# Fitting a minibinder to a helical patch of adenine phosphoribosyltransferase

A protein surface that mixes oily and charged groups sets a binder two competing tasks. Hydrocarbon benefits from being covered, whereas charged and polar groups give up their water at a cost unless they find new partners. A mostly helical patch on adenine phosphoribosyltransferase from Hyphomicrobiales posed this problem, with aromatic rings and leucines lying among acids, amides and lysines.

The target sequence was: MNFLKKKIRAIKDYPKPGIIYQDITPLLRDQYAFSLAIDLCCEKVDVDVDLIAAIDARGFILGSGIAYKTEKGIIPIRKMNKLPYDVIAEKYSLEYGDDQIELHTDSIERGQKIVLVDDVLATGGTTEAAIKLIDRLGGQISAIIFLLELRDLNGRDKLAKHADNIHSLIEL

The starting minibinder, 66 residues long, was: QNHFKVVAAFVARNIERAEYFTKKGLEELKAFLDEYIEENIYELTDDQLKVLRGQAATLQALIDAA

The two are predicted to dock like this:
């Protein structure tokens, strides 16, 4: 969808030299682009899906819109030390070290169908960790939805080992 | 996949809300629809094109009246 793609701002050398940050805020503020992106994502949410799982922090924006439009509950998957109460955790590798994401132990009942949402698919490390958290609680992933996929980073291949139905609205 | 059902429904609901839009806002919606048609011209059926072109004509009339 070229209309949506035009709303993504590439910021060179952020946060460090050699990195290109994909800024989605021009899309988010656009009256038509944001609501169209939500509608396109909702096409991938089957009626029998129980929950939308959204990854910290930009995944919350897209995930909240999808959850509202499809009338589903939303569960946040957050970075280390952001969720109080009982959590399970999974580590994943970054270019500059490791990080961790967490999910409340009572977020999912065994057998529930989950749609997992984030804004950008890069290397797939964060999303792979999120899949493992969902699997550990007995959730079944119905689909994984991204606004933007960075194809050269091959994150899709990593995720395909764990899940079917991987969707991106924009591919760069 | 061309996403016809989603795009047609999206445009329809925004046409219903057109009284809340500026002329520029209507022009932007029509520009989106025109671009979508051009991008998908070889994948859309004749019936689908008829729907979308009807919507484009409605948007143009709203623009002209704004």
């Amino acid at each position: 969808m070229n209309f949506l793609k035009k709303k993504i701002r590439a910021i060179k050398d952020y946060p460090k030299p050699g990195i290109i940050y994909q800024d989605i805020t021009p899309l988010l503020r656009d009256q038509y682009a944001f609501s169209l992106a939500i509608d396109l994502c909702c096409e991938k949410v089957d009626v029998d899906v129980d929950l939308i799982a959204a990854i910290d922090a930009r995944g919350f924006i897209l995930g909240s819109g999808i959850a509202y439009k499809t009338e589903k509950g939303i569960i946040p998957i957050r970075k280390m030390n952001k969720l109080p109460y009982d959590v399970i955790a999974e580590k994943y590798s970054l270019e500059y070290g490791d990080d961790q994401i967490e999910l409340h132990t009572d977020s999912i009942e065994r057998g529930q169908k989950i749609v997992l949402v984030d804004d950008v698919l890069a290397t797939g490390g964060t999303t792979e960790a999120a899949i493992k958290l969902i699997d550990r609680l007995g959730g079944q992933i119905s689909a994984i939805i991204f606004l933007l996929e960075l194809r050269d980073l091959n994150g899709r291949d990593k995720l395909a080992k764990h899940a079917d139905n991987i969707h991106s609205l924009i591919e760069l | 996949q061309n996403h016809f059902k989603v795009v047609a429904a999206f445009v329809a609901r925004n046409i219903e809300r057109a009284e809340y839009f500026t002329k520029k806002g209507l022009e932007e919606l029509k520009a989106f629809l025109d671009e979508y048609i051009e991008e998908n011209i070889y994948e859309l059926t004749d019936d689908q094109l008829k729907v979308l072109r009807g919507q484009a004509a409605t948007l143009q009339a709203l623009i002209d009246a704004a």

At each step, a script made one or two changes to the working design, meaning the best design up to that point. All structures and outcomes here came from computational prediction and scoring of the interface, and none was confirmed by experiment.

## The second helix and the surroundings of target Tyr32

The first step put methionine in place of Leu29 and glutamine in place of Glu39, both on the binder's second helix. The leucine had rested against target Tyr32, and the glutamate against target Asn2. The pair ranked lower and was dropped. The binder could no longer be placed with confidence, so there were no reliable contacts to show which change mattered.

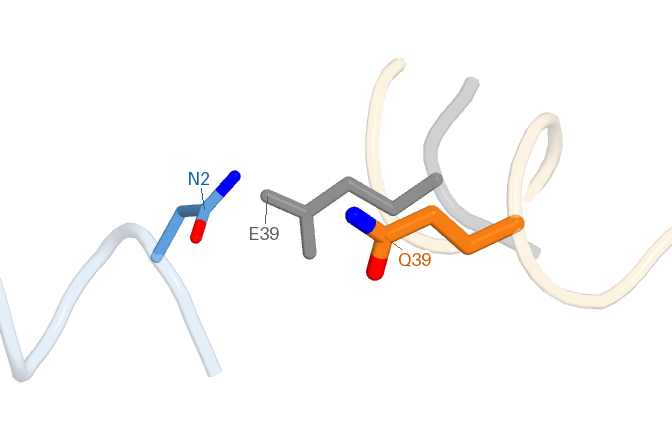
Glutamine in place of binder Glu39 near target Asn2, with the old side chain gray, the new one orange and the target blue. These views use one predicted model apiece and draw its polar contacts as dashes; some don't hold up in repeat predictions, and the text doesn't count them.

Next came isoleucine in place of binder Leu29, the neighbor of target Tyr32, and tyrosine in place of binder Phe32, which had touched target Phe3 and Leu36. This variant was inferior by the score, and the starting design stayed. No dependable arrangement of the complex emerged. Branching near the helix backbone or a hydroxyl in an oily spot could each have been costly, but neither was tested alone.

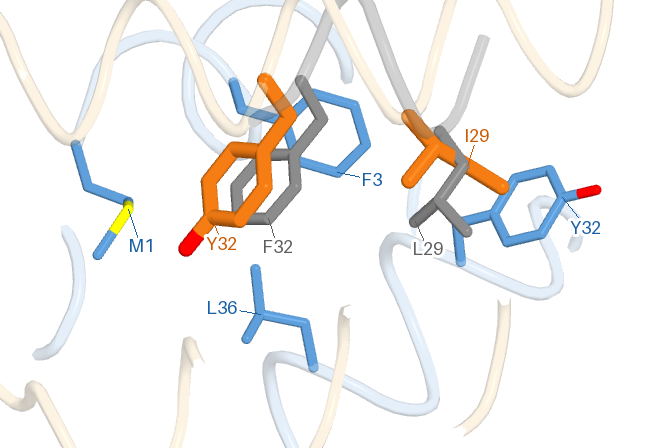
Tyrosine in place of binder Phe32 and isoleucine in place of Leu29, with target Met1, Phe3, Tyr32 and Leu36.

Glutamine in place of binder Gly25 added a side chain where the only contact had been a backbone hydrogen bond with target Tyr32. The modelled interaction got much stronger, and the change entered the working design. Gln25 kept the backbone bond and formed another hydrogen bond to target Gln31. Amides can both donate and accept hydrogen bonds, so two glutamines make natural partners. Glutamine also favors a helix more than glycine does, which may have helped.

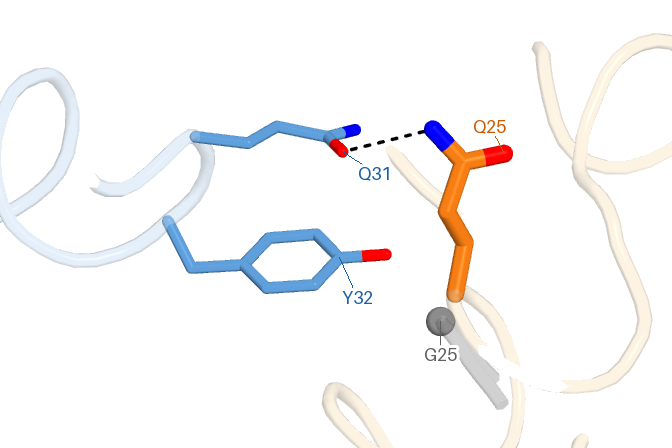
Glutamine in place of binder Gly25, with target Gln31 and Tyr32.

In a nearby binder loop, methionine went in place of Phe21, whose ring had leaned on target Tyr32. The change was predicted to be severely damaging and was discarded. Methionine still touched the tyrosine, so a lost partner did not explain the drop. Possibly a flat, rigid ring supported that contact better than a flexible chain could.

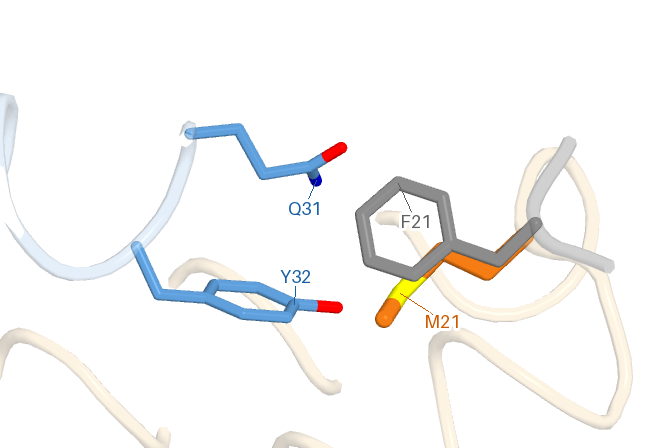
Methionine in place of binder Phe21, with target Gln31 and Tyr32.

The following step combined alanine in place of binder Gln25, which had hydrogen-bonded to target Gln31 and Tyr32, with phenylalanine in place of Leu44, a binder loop residue without a consistent target contact. The result ranked lower, so neither was kept. Alanine retained the backbone bond to Tyr32 but lost the bond to Gln31, while Phe44 found no lasting partner. Since alanine is an excellent helix former, this suggested that glutamine offered more than helix stability, although the second change clouded the comparison.

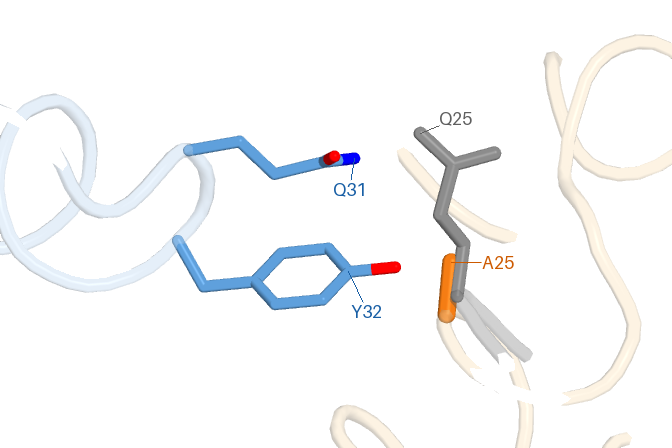
Alanine in place of binder Gln25, with target Gln31 and Tyr32.

## Packing contacts along both helices

On the binder's first helix, lysine was tried in place of Val6, which had nestled against target Asp39, Leu40 and Glu43. It was predicted to destabilize the complex greatly, and valine stayed. The prediction gave no trustworthy placement for the binder. A positive charge beside two acids can look attractive, but valine was probably fitting against the leucine and the carbon portions of those acids, in a space ill suited to a long, charged chain.

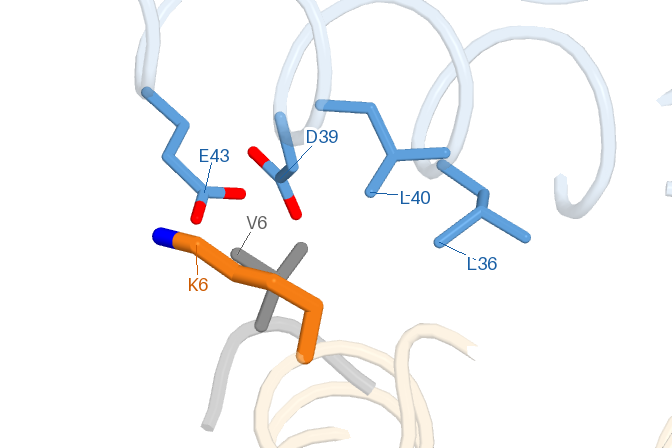
Lysine in place of binder Val6, with target Leu36, Asp39, Leu40 and Glu43.

Two binder tyrosines then changed together, with histidine in place of Tyr20 and phenylalanine in place of Tyr36. The former had no regular contact with the target, and the latter lay against target Met1. The pair was predicted to be tolerated, with no clear gain, and was not adopted. His20 remained unengaged and Phe36 still met the methionine, suggesting that this contact did not need the hydroxyl.

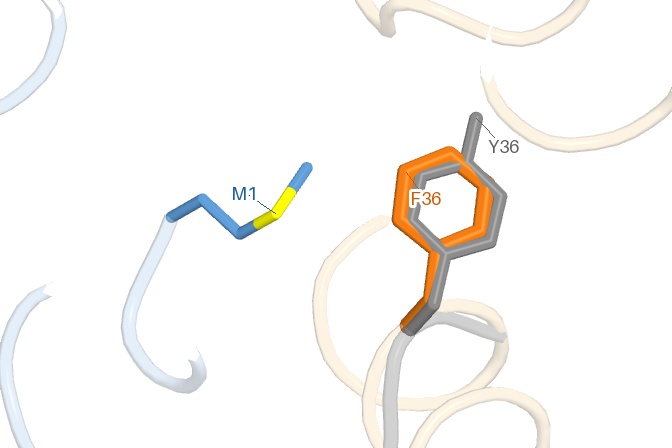
Phenylalanine in place of binder Tyr36, with target Met1.

Isoleucine in place of binder Glu28 removed a charge from another side chain touching target Tyr32. The ranking was essentially unchanged, and the working design kept its glutamate. Isoleucine touched the same ring, so this position seemed to supply a little carbon surface that either residue could provide.

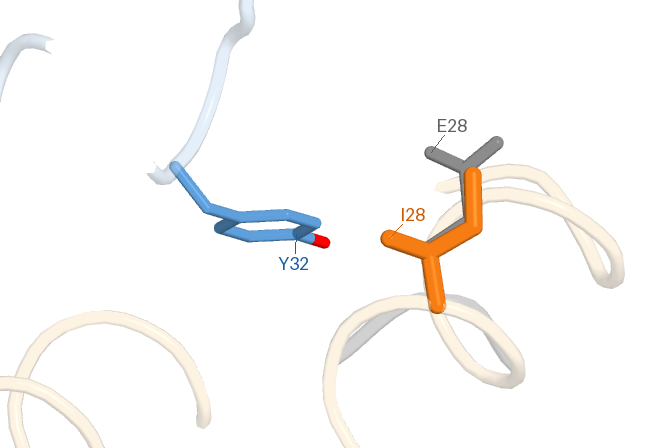
Isoleucine in place of binder Glu28, with target Tyr32.

Another step put tyrosine in place of binder Phe21, beside target Tyr32, and isoleucine in place of binder Phe32, which had covered target Phe3 and Leu36. The combination was superior by the score, and both changes were carried forward. Tyr21 preserved the contact between the rings. Ile32 still touched target Phe3 but now met Tyr32 instead of Leu36. A snugger fit around the target's tyrosine was a plausible cause, though the credit could not be divided between the changes.

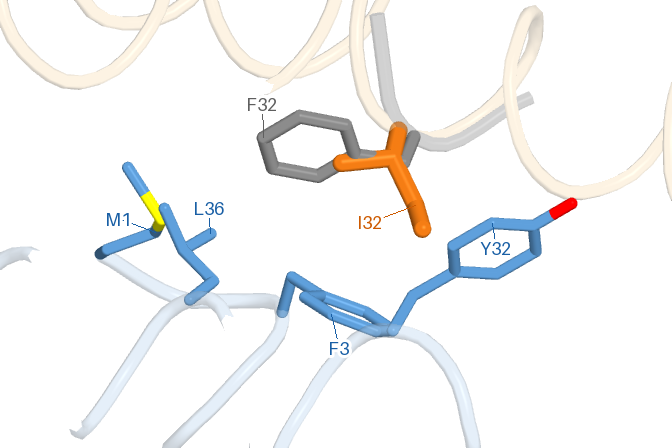
Isoleucine in place of binder Phe32, with target Met1, Phe3, Tyr32 and Leu36.

## The area around target Leu40 and the salt bridges

Tyrosine in place of binder Val6 brought a large ring to the spot where valine had met target Asp39, Leu40 and Glu43. The modelled interaction got much weaker, and the change was rejected. Tyrosine touched only Glu43, as though it was too bulky to settle where valine had been.

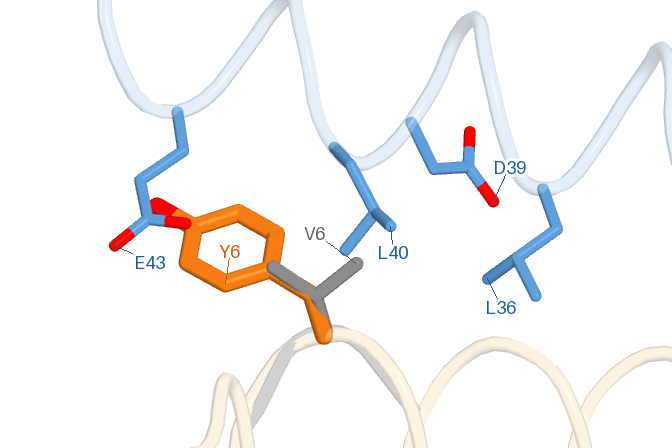
Tyrosine in place of binder Val6, with target Leu36, Asp39, Leu40 and Glu43.

Phenylalanine in place of binder Val6 presented those same target neighbors with a ring that had no hydroxyl. It ranked far lower, leaving valine in the working design. Again only the contact with Glu43 survived, so tyrosine's hydroxyl was unlikely to have been the main problem. Lysine, tyrosine and phenylalanine differ in polarity but are all larger than valine, which made size the simplest explanation.

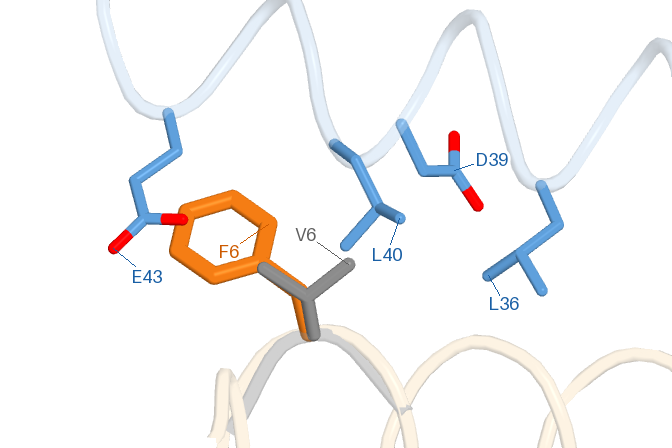
Phenylalanine in place of binder Val6, with target Leu36, Asp39, Leu40 and Glu43.

Farther along the binder's first helix came tyrosine in place of Phe10 and methionine in place of Arg13. The phenylalanine had spanned target Tyr32, Ser35 and Leu36, while the arginine had formed a salt bridge with target Asp39 despite lying near the positive charge of target Lys69. Together the changes were predicted to destabilize the complex, and they were set aside.

Tyr10 kept the packing and added hydrogen bonds to Ser35 and the backbone of Tyr32, but Met13 made no steady contact. Elsewhere, binder Asn14 lost touch with target Tyr32, and binder Glu39 gained a contact with target Met1. Losing the salt bridge may have outweighed the new bonds.

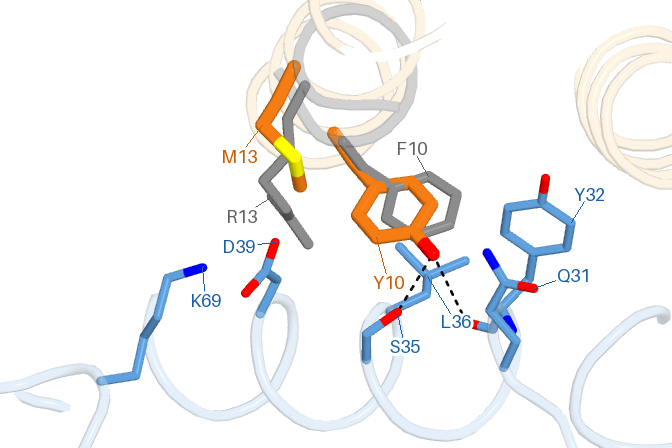
Tyrosine in place of binder Phe10 and methionine in place of Arg13, with target Gln31, Tyr32, Ser35, Leu36, Asp39 and Lys69.

The binder's second helix then received threonine in place of Glu35 and arginine in place of Glu39. Glu35 had formed a salt bridge with target Lys6, and by this stage Glu39 both touched target Asn2 and hydrogen-bonded to its side chain and backbone. By the score the variant was inferior, so both glutamates stayed. Threonine had no persistent partner, and arginine lay against Asn2 without those hydrogen bonds. Carboxylates probably suited this stretch because it offered a positive charge and hydrogen-bond donors, though the separate cost of each change remained unknown.

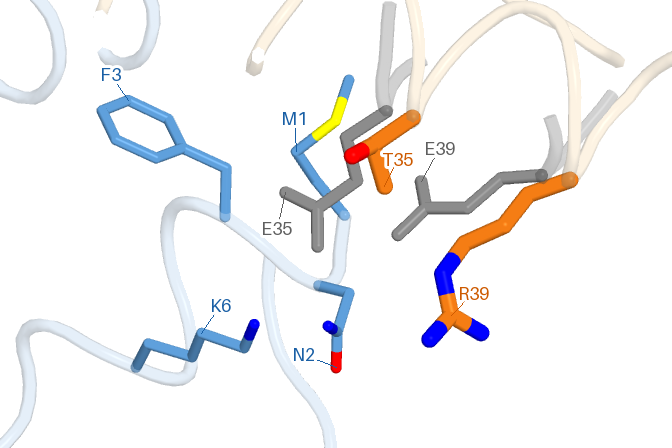
Arginine in place of binder Glu39 and threonine in place of Glu35, with target Met1, Asn2, Phe3 and Lys6.

## The surface around target Ser35 and the binder's amino terminus

Tryptophan in place of binder Phe10, the ring lying across target Tyr32, Ser35 and Leu36, arrived with aspartate in place of binder Glu43, which had no regular target contact. This step was predicted to be advantageous, and both changes joined the working design. Trp10 covered the same residues and added a hydrogen bond to Ser35, while Asp43 stayed unengaged. Tryptophan combines a broad face with an NH donor, a good match for a serine between a ring and a leucine. That made it the likelier contributor, although it was not tested alone.

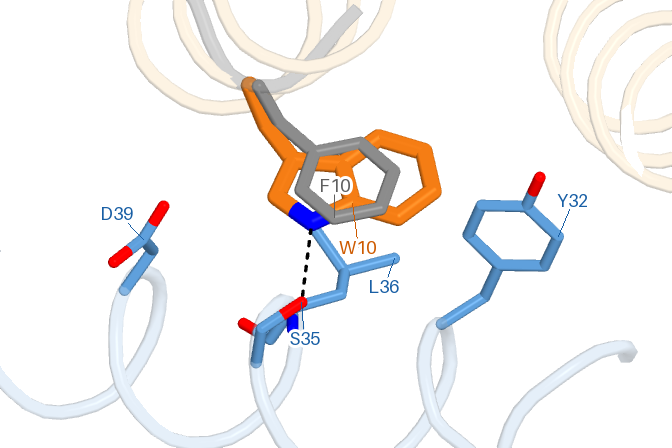
Tryptophan in place of binder Phe10, with target Tyr32, Ser35, Leu36 and Asp39.

Valine in place of binder Trp10 set a small, branched side chain where the ring had covered those target residues and bonded to Ser35. The design ranked far lower and was not kept. Valine reached only Leu36. Binder His3 also lost its hydrogen bond to target Glu43, although binder Glu39 picked up a contact with target Met1. Valine appeared too short to span this surface.

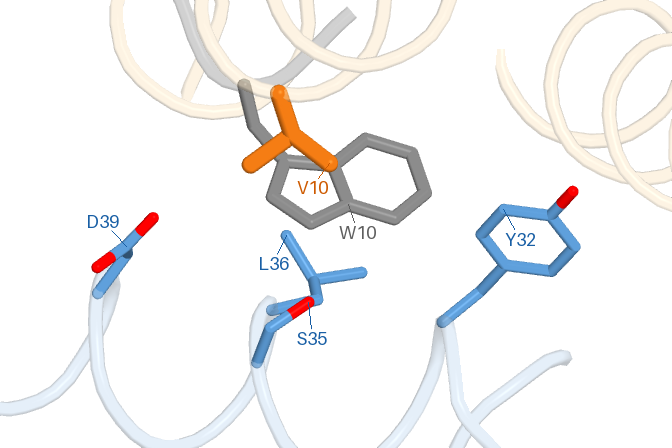
Valine in place of binder Trp10, with target Tyr32, Ser35, Leu36 and Asp39.

Leucine in place of binder Trp10 offered target Tyr32, Ser35 and Leu36 a somewhat longer hydrocarbon than valine. It was predicted to be highly damaging, so tryptophan remained. Leucine only grazed Ser35 and Leu36, and binder Tyr21 lost its contact with target Tyr32. Hydrophobic character alone seemed insufficient, and the large ring may also have helped hold other contacts in position.

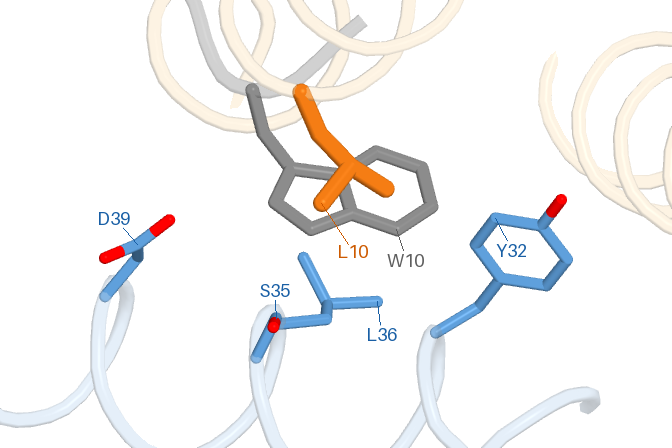
Leucine in place of binder Trp10, with target Tyr32, Ser35, Leu36 and Asp39.

At the binder's amino terminus, glutamate went in place of Gln1, which had hydrogen-bonded to target Lys44 in the working design. The modelled interaction stayed about as strong, and glutamine was retained. Despite their opposite charges, Glu1 made only glancing contact with the lysine. A chain end is often mobile and well hydrated, which could explain why the exchange mattered so little.

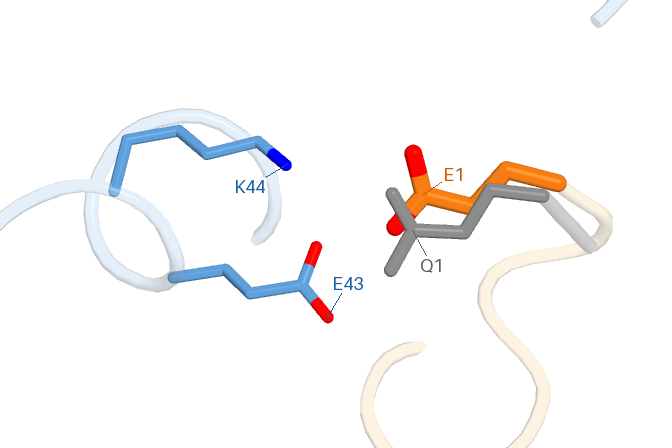
Glutamate in place of binder Gln1, with target Glu43 and Lys44.

Glutamine in place of binder Trp10 supplied a flexible amide where the ring had bonded to target Ser35 and rested on Tyr32 and Leu36. The variant was far inferior by the score and was discarded. Its position on the target was too uncertain for contacts to be assigned. Presumably the ability to donate a hydrogen bond could not compensate for the missing aromatic surface.

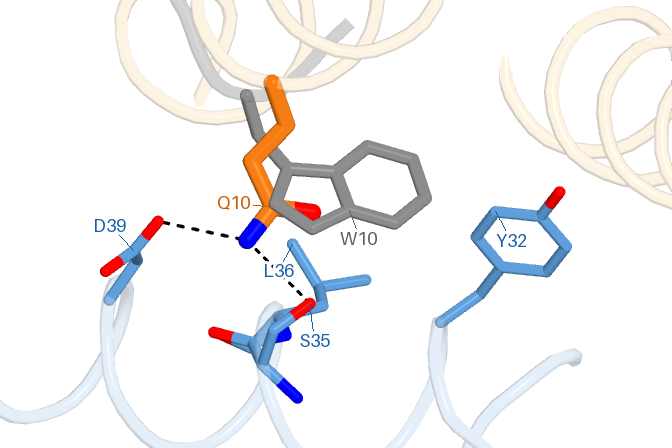
Glutamine in place of binder Trp10, with target Tyr32, Ser35, Leu36 and Asp39.

## The interface as a whole

The best design overall carried Trp10, Tyr21, Gln25, Ile32 and Asp43. It ranked far higher than the starting design, and its interface was predicted with confidence.

Its sequence was: QNHFKVVAAWVARNIERAEYYTKKQLEELKAILDEYIEENIYDLTDDQLKVLRGQAATLQALIDAA

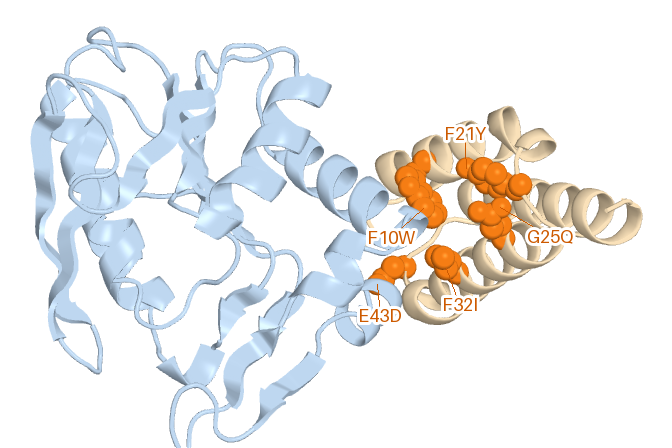
The final complex, with the target pale blue, the binder pale orange and the side chains that differ from the start as orange spheres.

The predictions favored a binder that surrounded target Tyr32, here with Trp10, Asn14, Tyr21, Glu28, Leu29 and Ile32. Binder position 10 called for a broad aromatic ring, with tryptophan also bonding to target Ser35, and position 21 did best as an aromatic too. Glutamine at binder position 25, reaching target Gln31, gave the only gain traceable to a single change. Position 6 favored compact valine against target Leu40 and its acidic neighbors.

Around this core, the favored design paired binder Arg13 with target Asp39, binder Glu35 with target Lys6, binder Glu39 with target Asn2 and binder His3 with target Glu43. Support for the first three came only from paired changes, and His3 was never varied. Binder positions 1, 20, 28 and 36 tolerated the alternatives tried.

The predictions argued most strongly against long or bulky side chains at binder position 6, smaller nonaromatic ones at position 10 and methionine at position 21, and more tentatively against giving up the salt bridges. Overall, they favored side chains sized to each patch of the target's carbon surface, with polar partners for the groups alongside it.